Designing a minibinder against a DUF3887 domain-containing protein from Frateuria

Target sequence: MRTSTLLALSLACIASGPGHASALGDQCLALAPKFTEAFVSGDYAGAHRELDGFARAMASPESLKSDWADMNREFGAYVSHGKPVVFQDDGRDAFIRTPMTFARRTVTVQVVCSRDTHGRIGSLAFL

Starting binder sequence: MKKGKKYRLRFYKSKEQSQEVLNKLYNRVKQSLLRNVVDVKKEKDYLEIVLQDHPIGPPAEVMAEKFEKYYKASEFKFEKFEVEKLS

Every structure and binding effect described here is predicted by computation, not measured.

1. Problem: Does leucine in place of the binder's Val29 strengthen its hold on the target? Solution: No, predicted binding is far weaker than for the template, meaning the best design so far, here the starting sequence. Val29, in the first helix, rests against target Phe54, whereas leucine keeps no steady target contact. Both are hydrophobic, so the longer, differently branched leucine probably fits the space poorly.

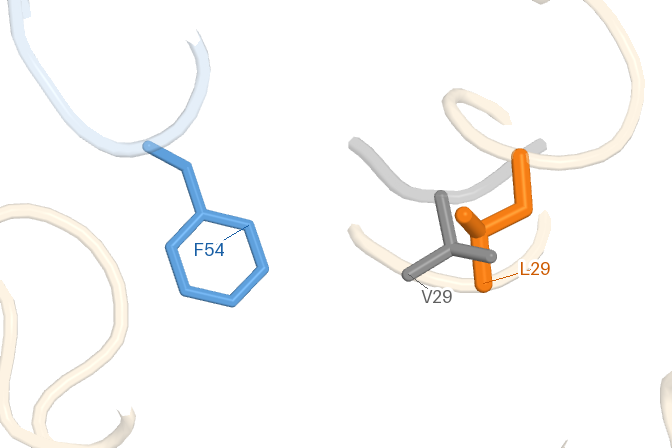
Leucine (orange) in place of the binder's Val29 (gray), with target Phe54 (blue). Throughout, dashed lines are the polar contacts of just the one model drawn; the text follows the consensus of the predictions, so the two can differ.

2. Problem: Is the interaction likely to be reinforced by lysine in place of Gln31, leucine in place of Pro55 and aspartate in place of Tyr70? Solution: No, it is predicted to be severely undermined. In the template, Gln31 lies against target Phe95 and Val112 and hydrogen-bonds to target Ser123, Tyr70 covers target Phe54 and Ala57, and Pro55 has no lasting contact. The mutant cannot be placed reliably on the target. New charges beside hydrophobic surfaces may be responsible, but no substitution is tested alone.

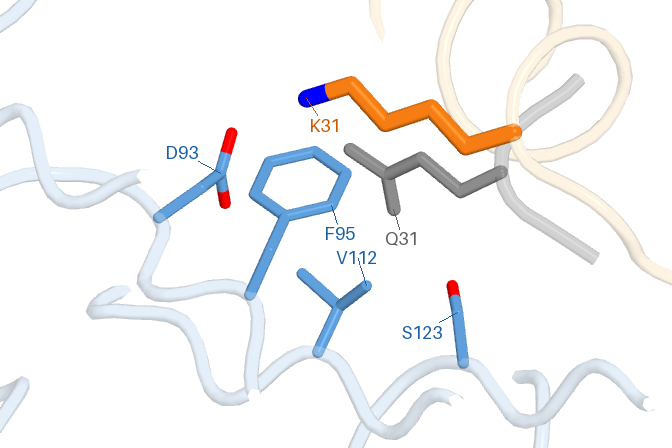
Lysine in place of Gln31, overlaid on the template's pose, with target Asp93, Phe95, Val112 and Ser123.

3. Problem: Is phenylalanine in place of Gly57 affinity-enhancing, affinity-reducing or neutral? Solution: Strongly affinity-reducing, by prediction. This binder loop glycine only grazes target Asp70, and the mutant has no dependable bound arrangement. So slight a contact explains little; perhaps the loop needs glycine's backbone freedom or lacks room for a ring.

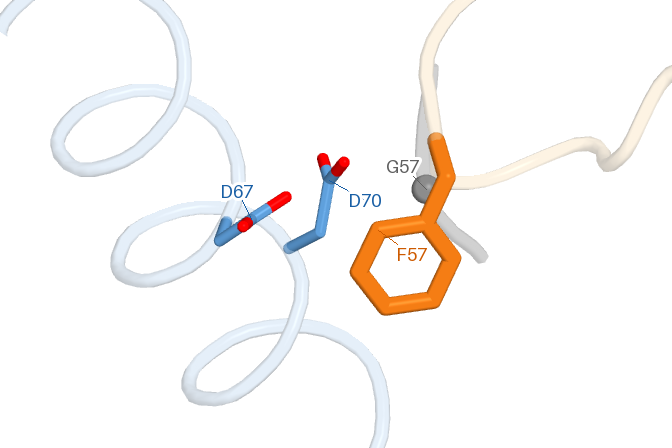
Phenylalanine in place of Gly57, with target Asp67 and Asp70.

4. Problem: How would tyrosine in place of Gln31 change the binder's engagement with the target? Solution: It greatly weakens modelled engagement. From the first helix, glutamine fits against target Phe95 and Val112 while hydrogen-bonding to target Ser123. With tyrosine, the binder's placement becomes uncertain, which suggests that a bulky, rigid ring cannot stand in for the slender amide.

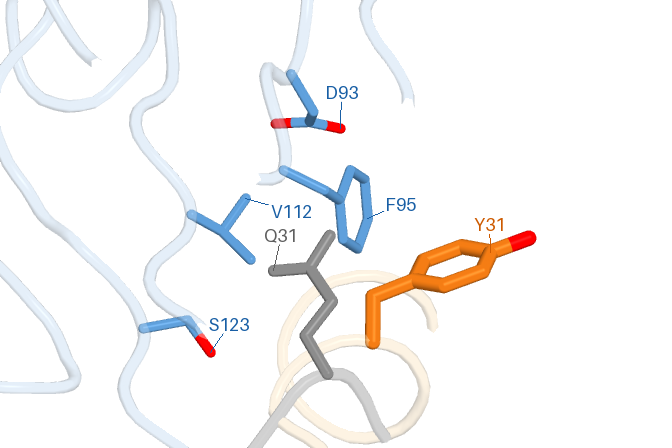
Tyrosine in place of Gln31, with target Asp93, Phe95, Val112 and Ser123.

5. Problem: If I introduce glutamate in place of Lys72, does binding go down? Solution: No, it is predicted to hold about steady. Neither side chain makes a lasting target contact from this spot in the binder's second helix, which probably explains why reversing the charge matters so little. The template keeps lysine.

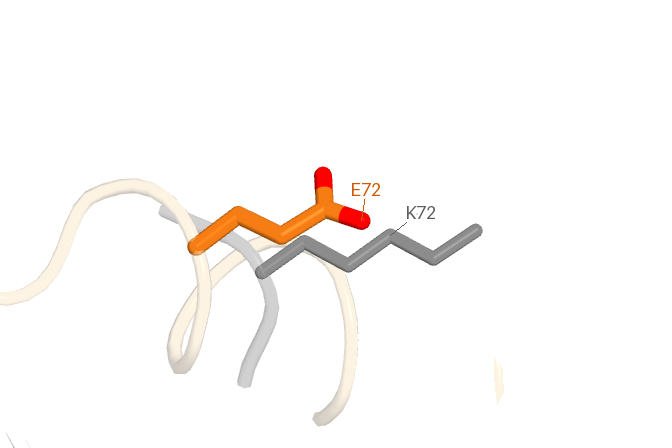
Glutamate in place of Lys72, with no target residue near enough to draw.

6. Problem: Does glutamate in place of Ala73 favour binding or disfavour it? Solution: It favours predicted binding, and this mutant becomes the template. Alanine, in the second helix, has no steady contact with the target, while the longer glutamate just brushes target Ala57. No salt bridge appears, and that faint touch does not really explain the gain.

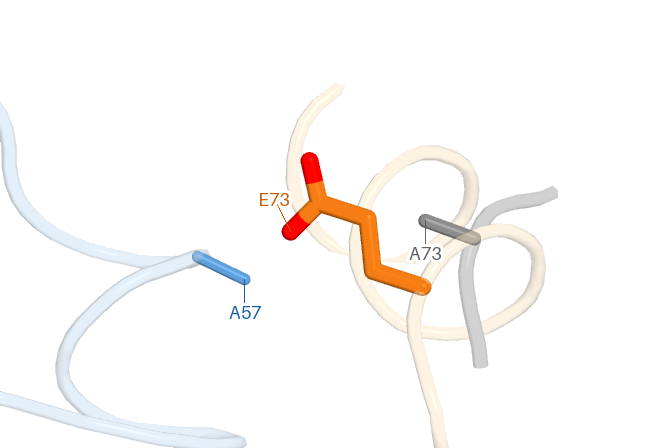
Glutamate in place of Ala73, with target Ala57.

7. Problem: Do asparagine in place of Arg28, leucine in place of Val29 and threonine in place of Ser32 strengthen the binder's hold? Solution: No, computed binding gets far weaker. In the template, Arg28 forms salt bridges with target Asp93 and Asp116, hydrogen-bonds to target Ser114 and joins Val29 against target Phe54. Ser32 skims target Phe54 and the strand from Ser123 to Ala125. The mutant yields no trustworthy complex. Leucine at 29 is already damaging alone, so the other substitutions cannot be judged.

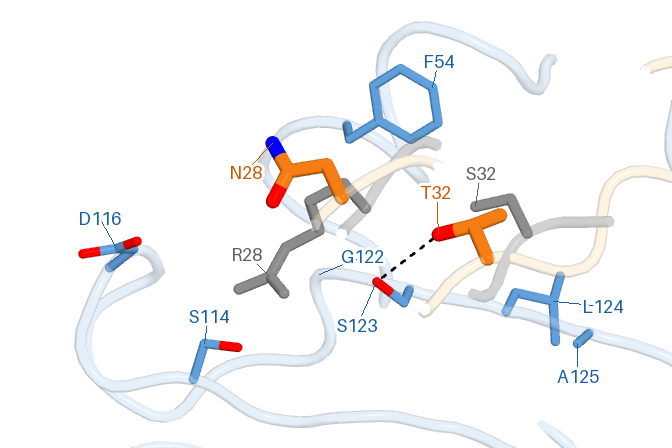
Asparagine in place of Arg28 and threonine in place of Ser32, with target residues including Phe54, Ser114, Asp116 and Ser123.

8. Problem: Is the interaction likely to be reinforced by phenylalanine in place of Gln31? Solution: No, it is expected to be badly undermined. The ring still meets target Phe95 but loses glutamine's contact with target Val112. Elsewhere, binder Ile56 gains contact with target Glu74, and binder Tyr70 leaves target Gly53. Since tyrosine also fares poorly here, the ring's shape is the likelier trouble than its hydroxyl.

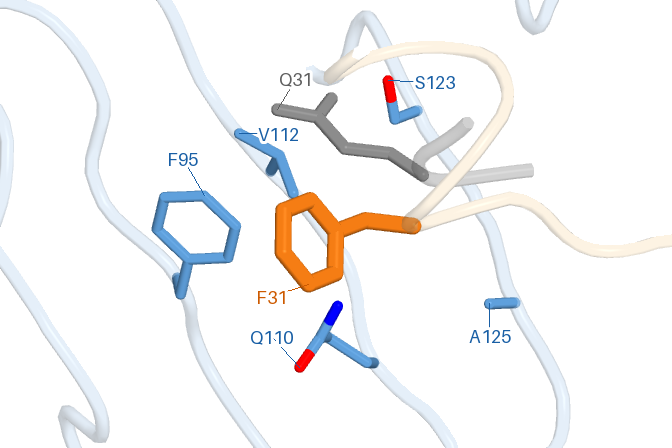
Phenylalanine in place of Gln31, with target Phe95, Gln110, Val112, Ser123 and Ala125.

9. Problem: Is a mutant with glutamine in place of Lys24, glutamine in place of Leu25 and tyrosine in place of Phe76 affinity-enhancing, affinity-reducing or neutral? Solution: Sharply affinity-reducing in the model. Contact with target Asp116 fades at position 24 and is lost at loop position 76, while position 25 lets go of target Phe54. Binder Lys66 also loses its hydrogen bond to the backbone of target Met58. Removing a hydrophobic partner of Phe54 is a plausible cost, though the effects cannot be separated.

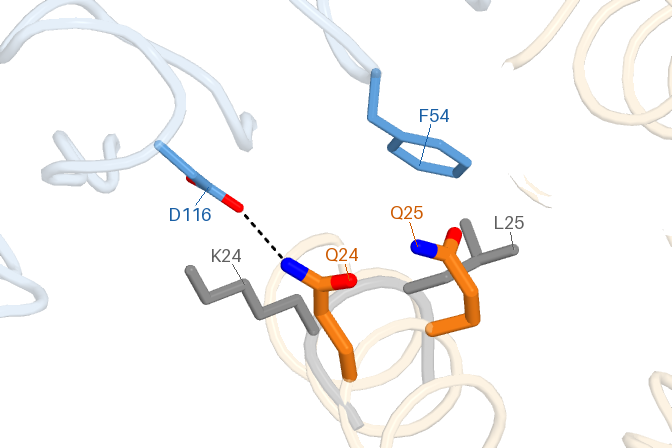
Glutamines in place of Lys24 and Leu25, with target Phe54 and Asp116.

10. Problem: How would isoleucine in place of Lys24 change engagement with the target? Solution: It strengthens predicted engagement and joins the template. Both side chains lean on target Asp116, and lysine forms no salt bridge there, so its charge seems dispensable. Binder Gln31 also gains a hydrogen bond to target Asp93, hinting that isoleucine seats the first helix more favourably.

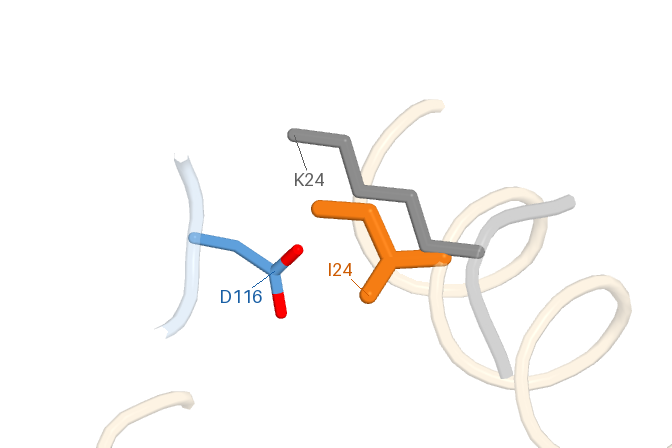
Isoleucine in place of Lys24, with target Asp116.

11. Problem: If I introduce histidine in place of Arg28, arginine in place of Lys66 and leucine in place of Phe81, does binding go down? Solution: No, predicted binding goes up, and all three enter the template. Histidine gives up arginine's salt bridges and its bond to target Ser114 but stays against target Phe54. It also nestles against target Asp116 and Gly122, hydrogen-bonding to Asp116, Ser123 and the Gly122 backbone. Binder Arg66 repeats lysine's contacts with target Met58, and position 81 has no steady contact either way. Histidine's close polar fit may drive the gain, but this mutant does not isolate it.

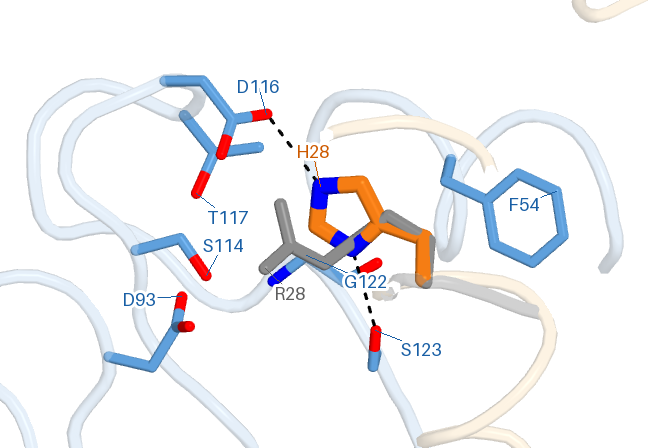
Histidine in place of Arg28, with target residues including Phe54, Asp93, Asp116, Gly122 and Ser123.

12. Problem: Does phenylalanine in place of Met63 favour binding or disfavour it? Solution: Neither, the prediction suggests. From the second helix, methionine only grazes target Met58, whereas phenylalanine settles against it. The fuller hydrophobic contact brings no clear benefit, and the template keeps methionine.

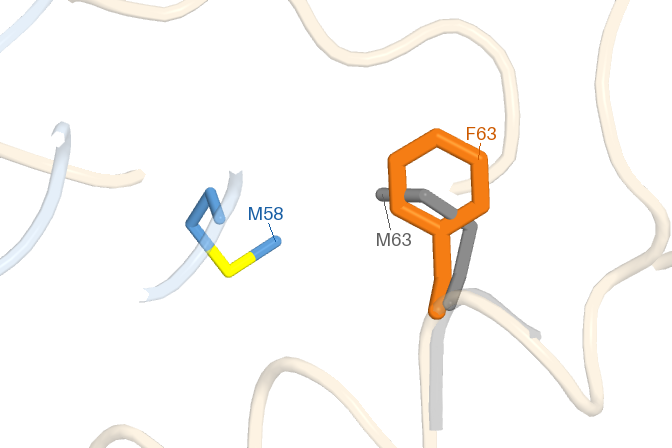
Phenylalanine in place of Met63, with target Met58.

13. Problem: Does aspartate in place of Glu75 strengthen the binder's hold? Solution: No, computed binding stays roughly where it is. The loop glutamate hydrogen-bonds to target His118, a contact the shorter aspartate does not maintain. That bond seems to add little, perhaps because water can replace it. The template is unchanged.

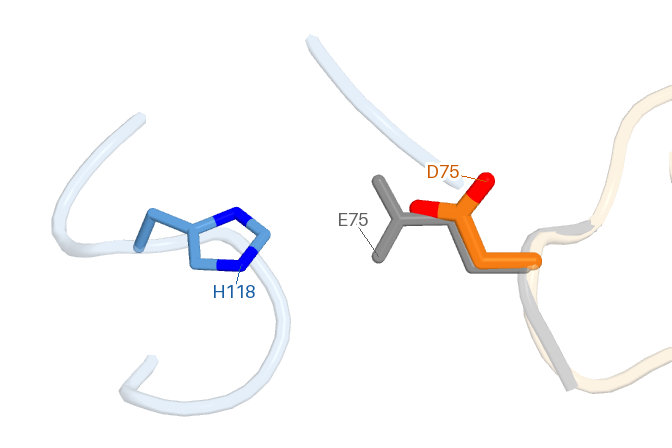
Aspartate in place of Glu75, with target His118.

14. Problem: Is the interaction likely to be reinforced by histidine in place of Gln31, tyrosine in place of Leu34 and tryptophan in place of Phe67? Solution: No, it is predicted to be greatly undermined. His31 stays on target Phe95 and bonds through its own backbone to target Gln110, but loses target Asp93, Ser123 and Val112. Tyr34 only brushes target Phe54, where leucine sits firmly, while Trp67 adds contact with target Ala57. The binder shifts: its His28 loses the bond to target Ser123, and its Glu75 nears the like-charged target Asp52. The combined bulk may displace it.

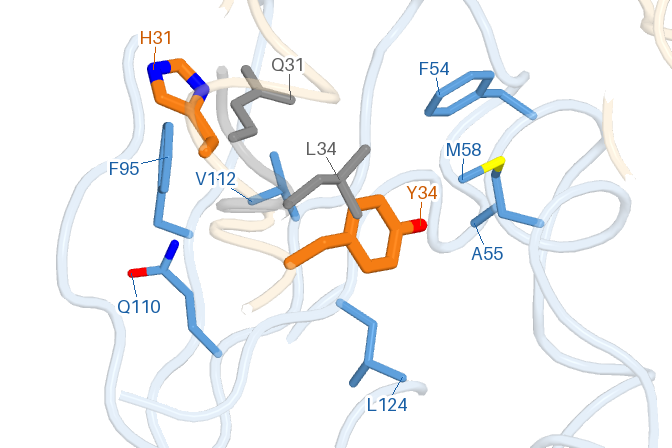
Histidine in place of Gln31 and tyrosine in place of Leu34, with target residues including Phe54, Phe95, Gln110 and Val112.

15. Problem: Is isoleucine in place of Phe67 affinity-enhancing, affinity-reducing or neutral? Solution: Strongly affinity-reducing, as modelled. Phenylalanine reaches from the second helix across target Phe54 and Met58, while isoleucine retains only Met58. The binder moves, and its His28 loses hydrogen bonds to target Asp116 and the Gly122 backbone. Hydrophobicity alone seems insufficient; the ring probably helps position the whole binder.

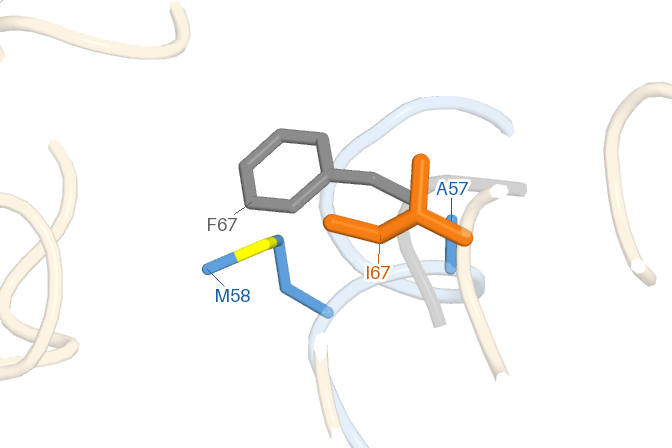
Isoleucine in place of Phe67, with the template overlaid on the mutant's pose beside target Ala57 and Met58.

16. Problem: How would tyrosine in place of Glu73 change engagement with the target? Solution: It leaves predicted engagement about the same, so glutamate stays. The light touch on target Ala57 disappears without evident cost. Glutamate's advantage over alanine therefore seems to require neither that contact nor a negative charge.

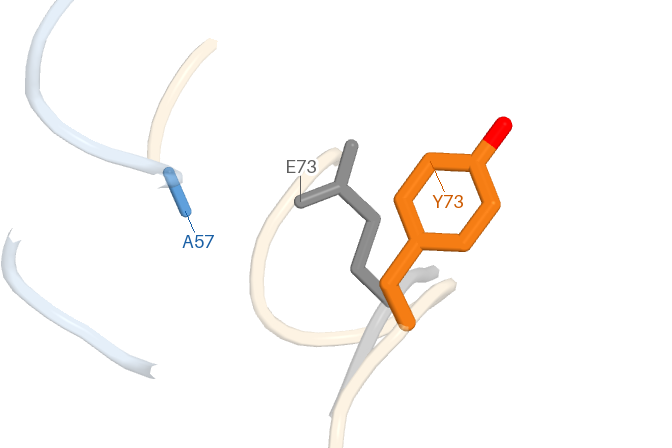
Tyrosine in place of Glu73, with target Ala57.

17. Problem: If I introduce alanine in place of Arg66, does binding go down? Solution: No, it is expected to hold roughly steady. Alanine still touches target Met58 from the second helix, although the hydrogen bond to that residue's backbone is gone. The bond appears dispensable, but without a clear gain the template keeps arginine.

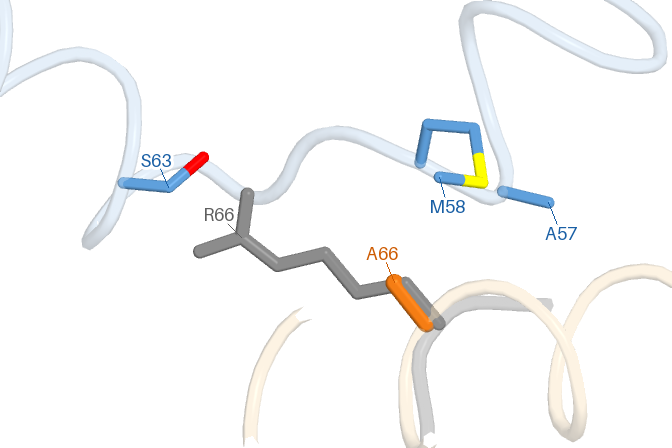
Alanine in place of Arg66, with target Ala57, Met58 and Ser63.

18. Problem: Do leucine in place of His28, valine in place of Met63 and valine in place of Tyr70 favour binding or disfavour it? Solution: They disfavour predicted binding. Leu28 keeps target Phe54 and Gly122 and bonds through its backbone to target Ser123, but its side chain cannot hydrogen-bond and it loses target Asp116. Val63 still grazes target Met58, and Val70 trades target Gly53 for Met58. Binder Leu34 slips from target Phe54 to Met58, whose backbone loses its bond with binder Arg66. Losing histidine's polar contacts may matter, though the causes are entangled.

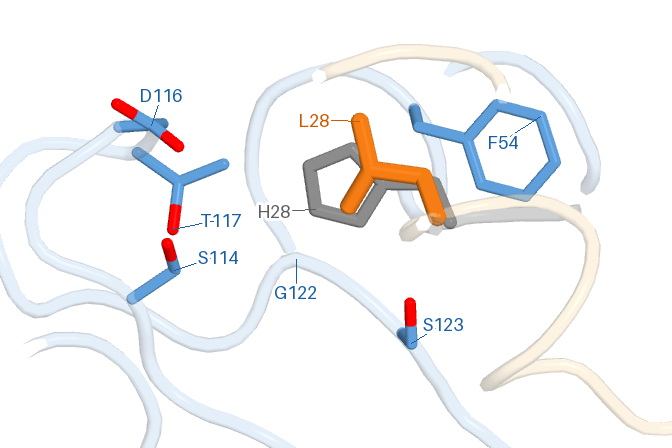
Leucine in place of His28, with target residues including Phe54, Asp116, Gly122 and Ser123.

19. Problem: Do leucine in place of Glu20, glycine in place of Asn27 and phenylalanine in place of Gln31 strengthen the binder's hold? Solution: No, modelled binding gets far weaker. Target Arg92 loses its salt bridge with Glu20 and its light contact with Asn27. Phe31 retains only target Phe95, giving up target Val112 and the hydrogen bonds to target Asp93 and Ser123. That substitution is harmful alone in an earlier template and could suffice here, though glycine may also loosen the helix.

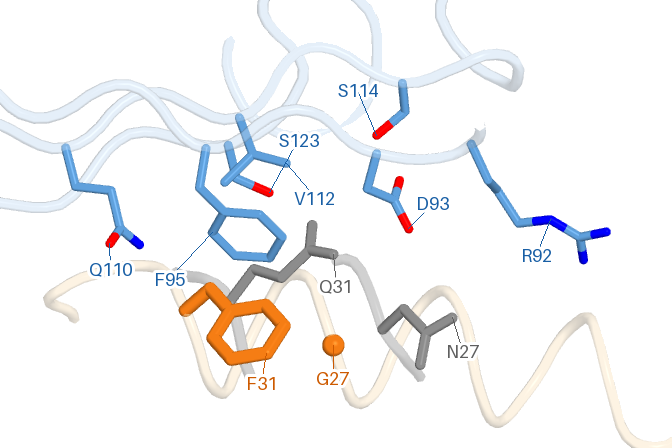
Phenylalanine in place of Gln31 and glycine in place of Asn27, with target residues including Arg92, Asp93, Phe95, Val112 and Ser123.

The best design overall is mutant 11, predicted to bind far better than the starting design and with a confidently modelled interface. It carries isoleucine in place of Lys24, histidine in place of Arg28, arginine in place of Lys66, glutamate in place of Ala73 and leucine in place of Phe81.

Final binder sequence: MKKGKKYRLRFYKSKEQSQEVLNILYNHVKQSLLRNVVDVKKEKDYLEIVLQDHPIGPPAEVMAERFEKYYKESEFKFEKLEVEKLS

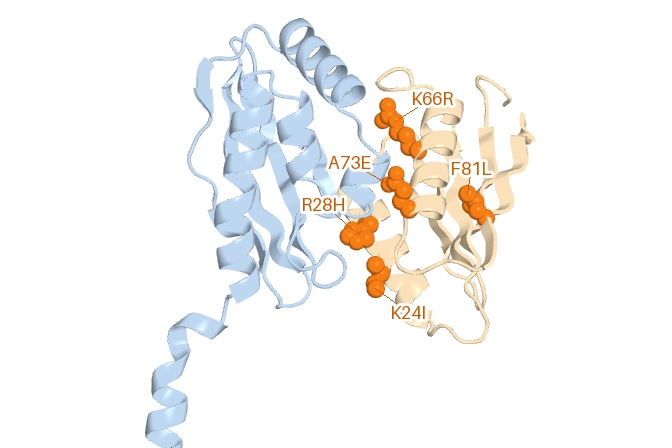
The whole final complex, with the target pale blue, the binder pale orange and the side chains that differ from the start as orange spheres.

The predictions favour a closely fitted hydrophobic surface around target Phe54, Ala57 and Met58, supplied by binder Leu25, Val29, Leu34, Phe67 and Tyr70. The clearest evidence is for a compact valine at 29 and a phenylalanine ring at 67. Binder Leu33 extends this surface to target Ala125 and Leu127, although its contribution is untested.

Along the target's strands and neighbouring loop, the predictions favour side chains that combine a snug fit with hydrogen bonds. Glutamine at 31 engages target Asp93, Phe95, Val112 and Ser123, and every mutant replacing it fares far worse. Histidine at 28 suits target Asp116, Gly122 and Ser123, though its support comes only from combined substitutions. Isoleucine is preferred to lysine at 24, and glutamate to alanine at 73, the latter for unclear reasons.

The main things to avoid are aromatic rings at binder position 31, leucine at 29, isoleucine at 67 and phenylalanine in place of the loop's Gly57. The single substitutions tried at 63, 66, 72 and 75 hardly move predicted binding, so a contact gained or lost in a model does not always make a design better or worse.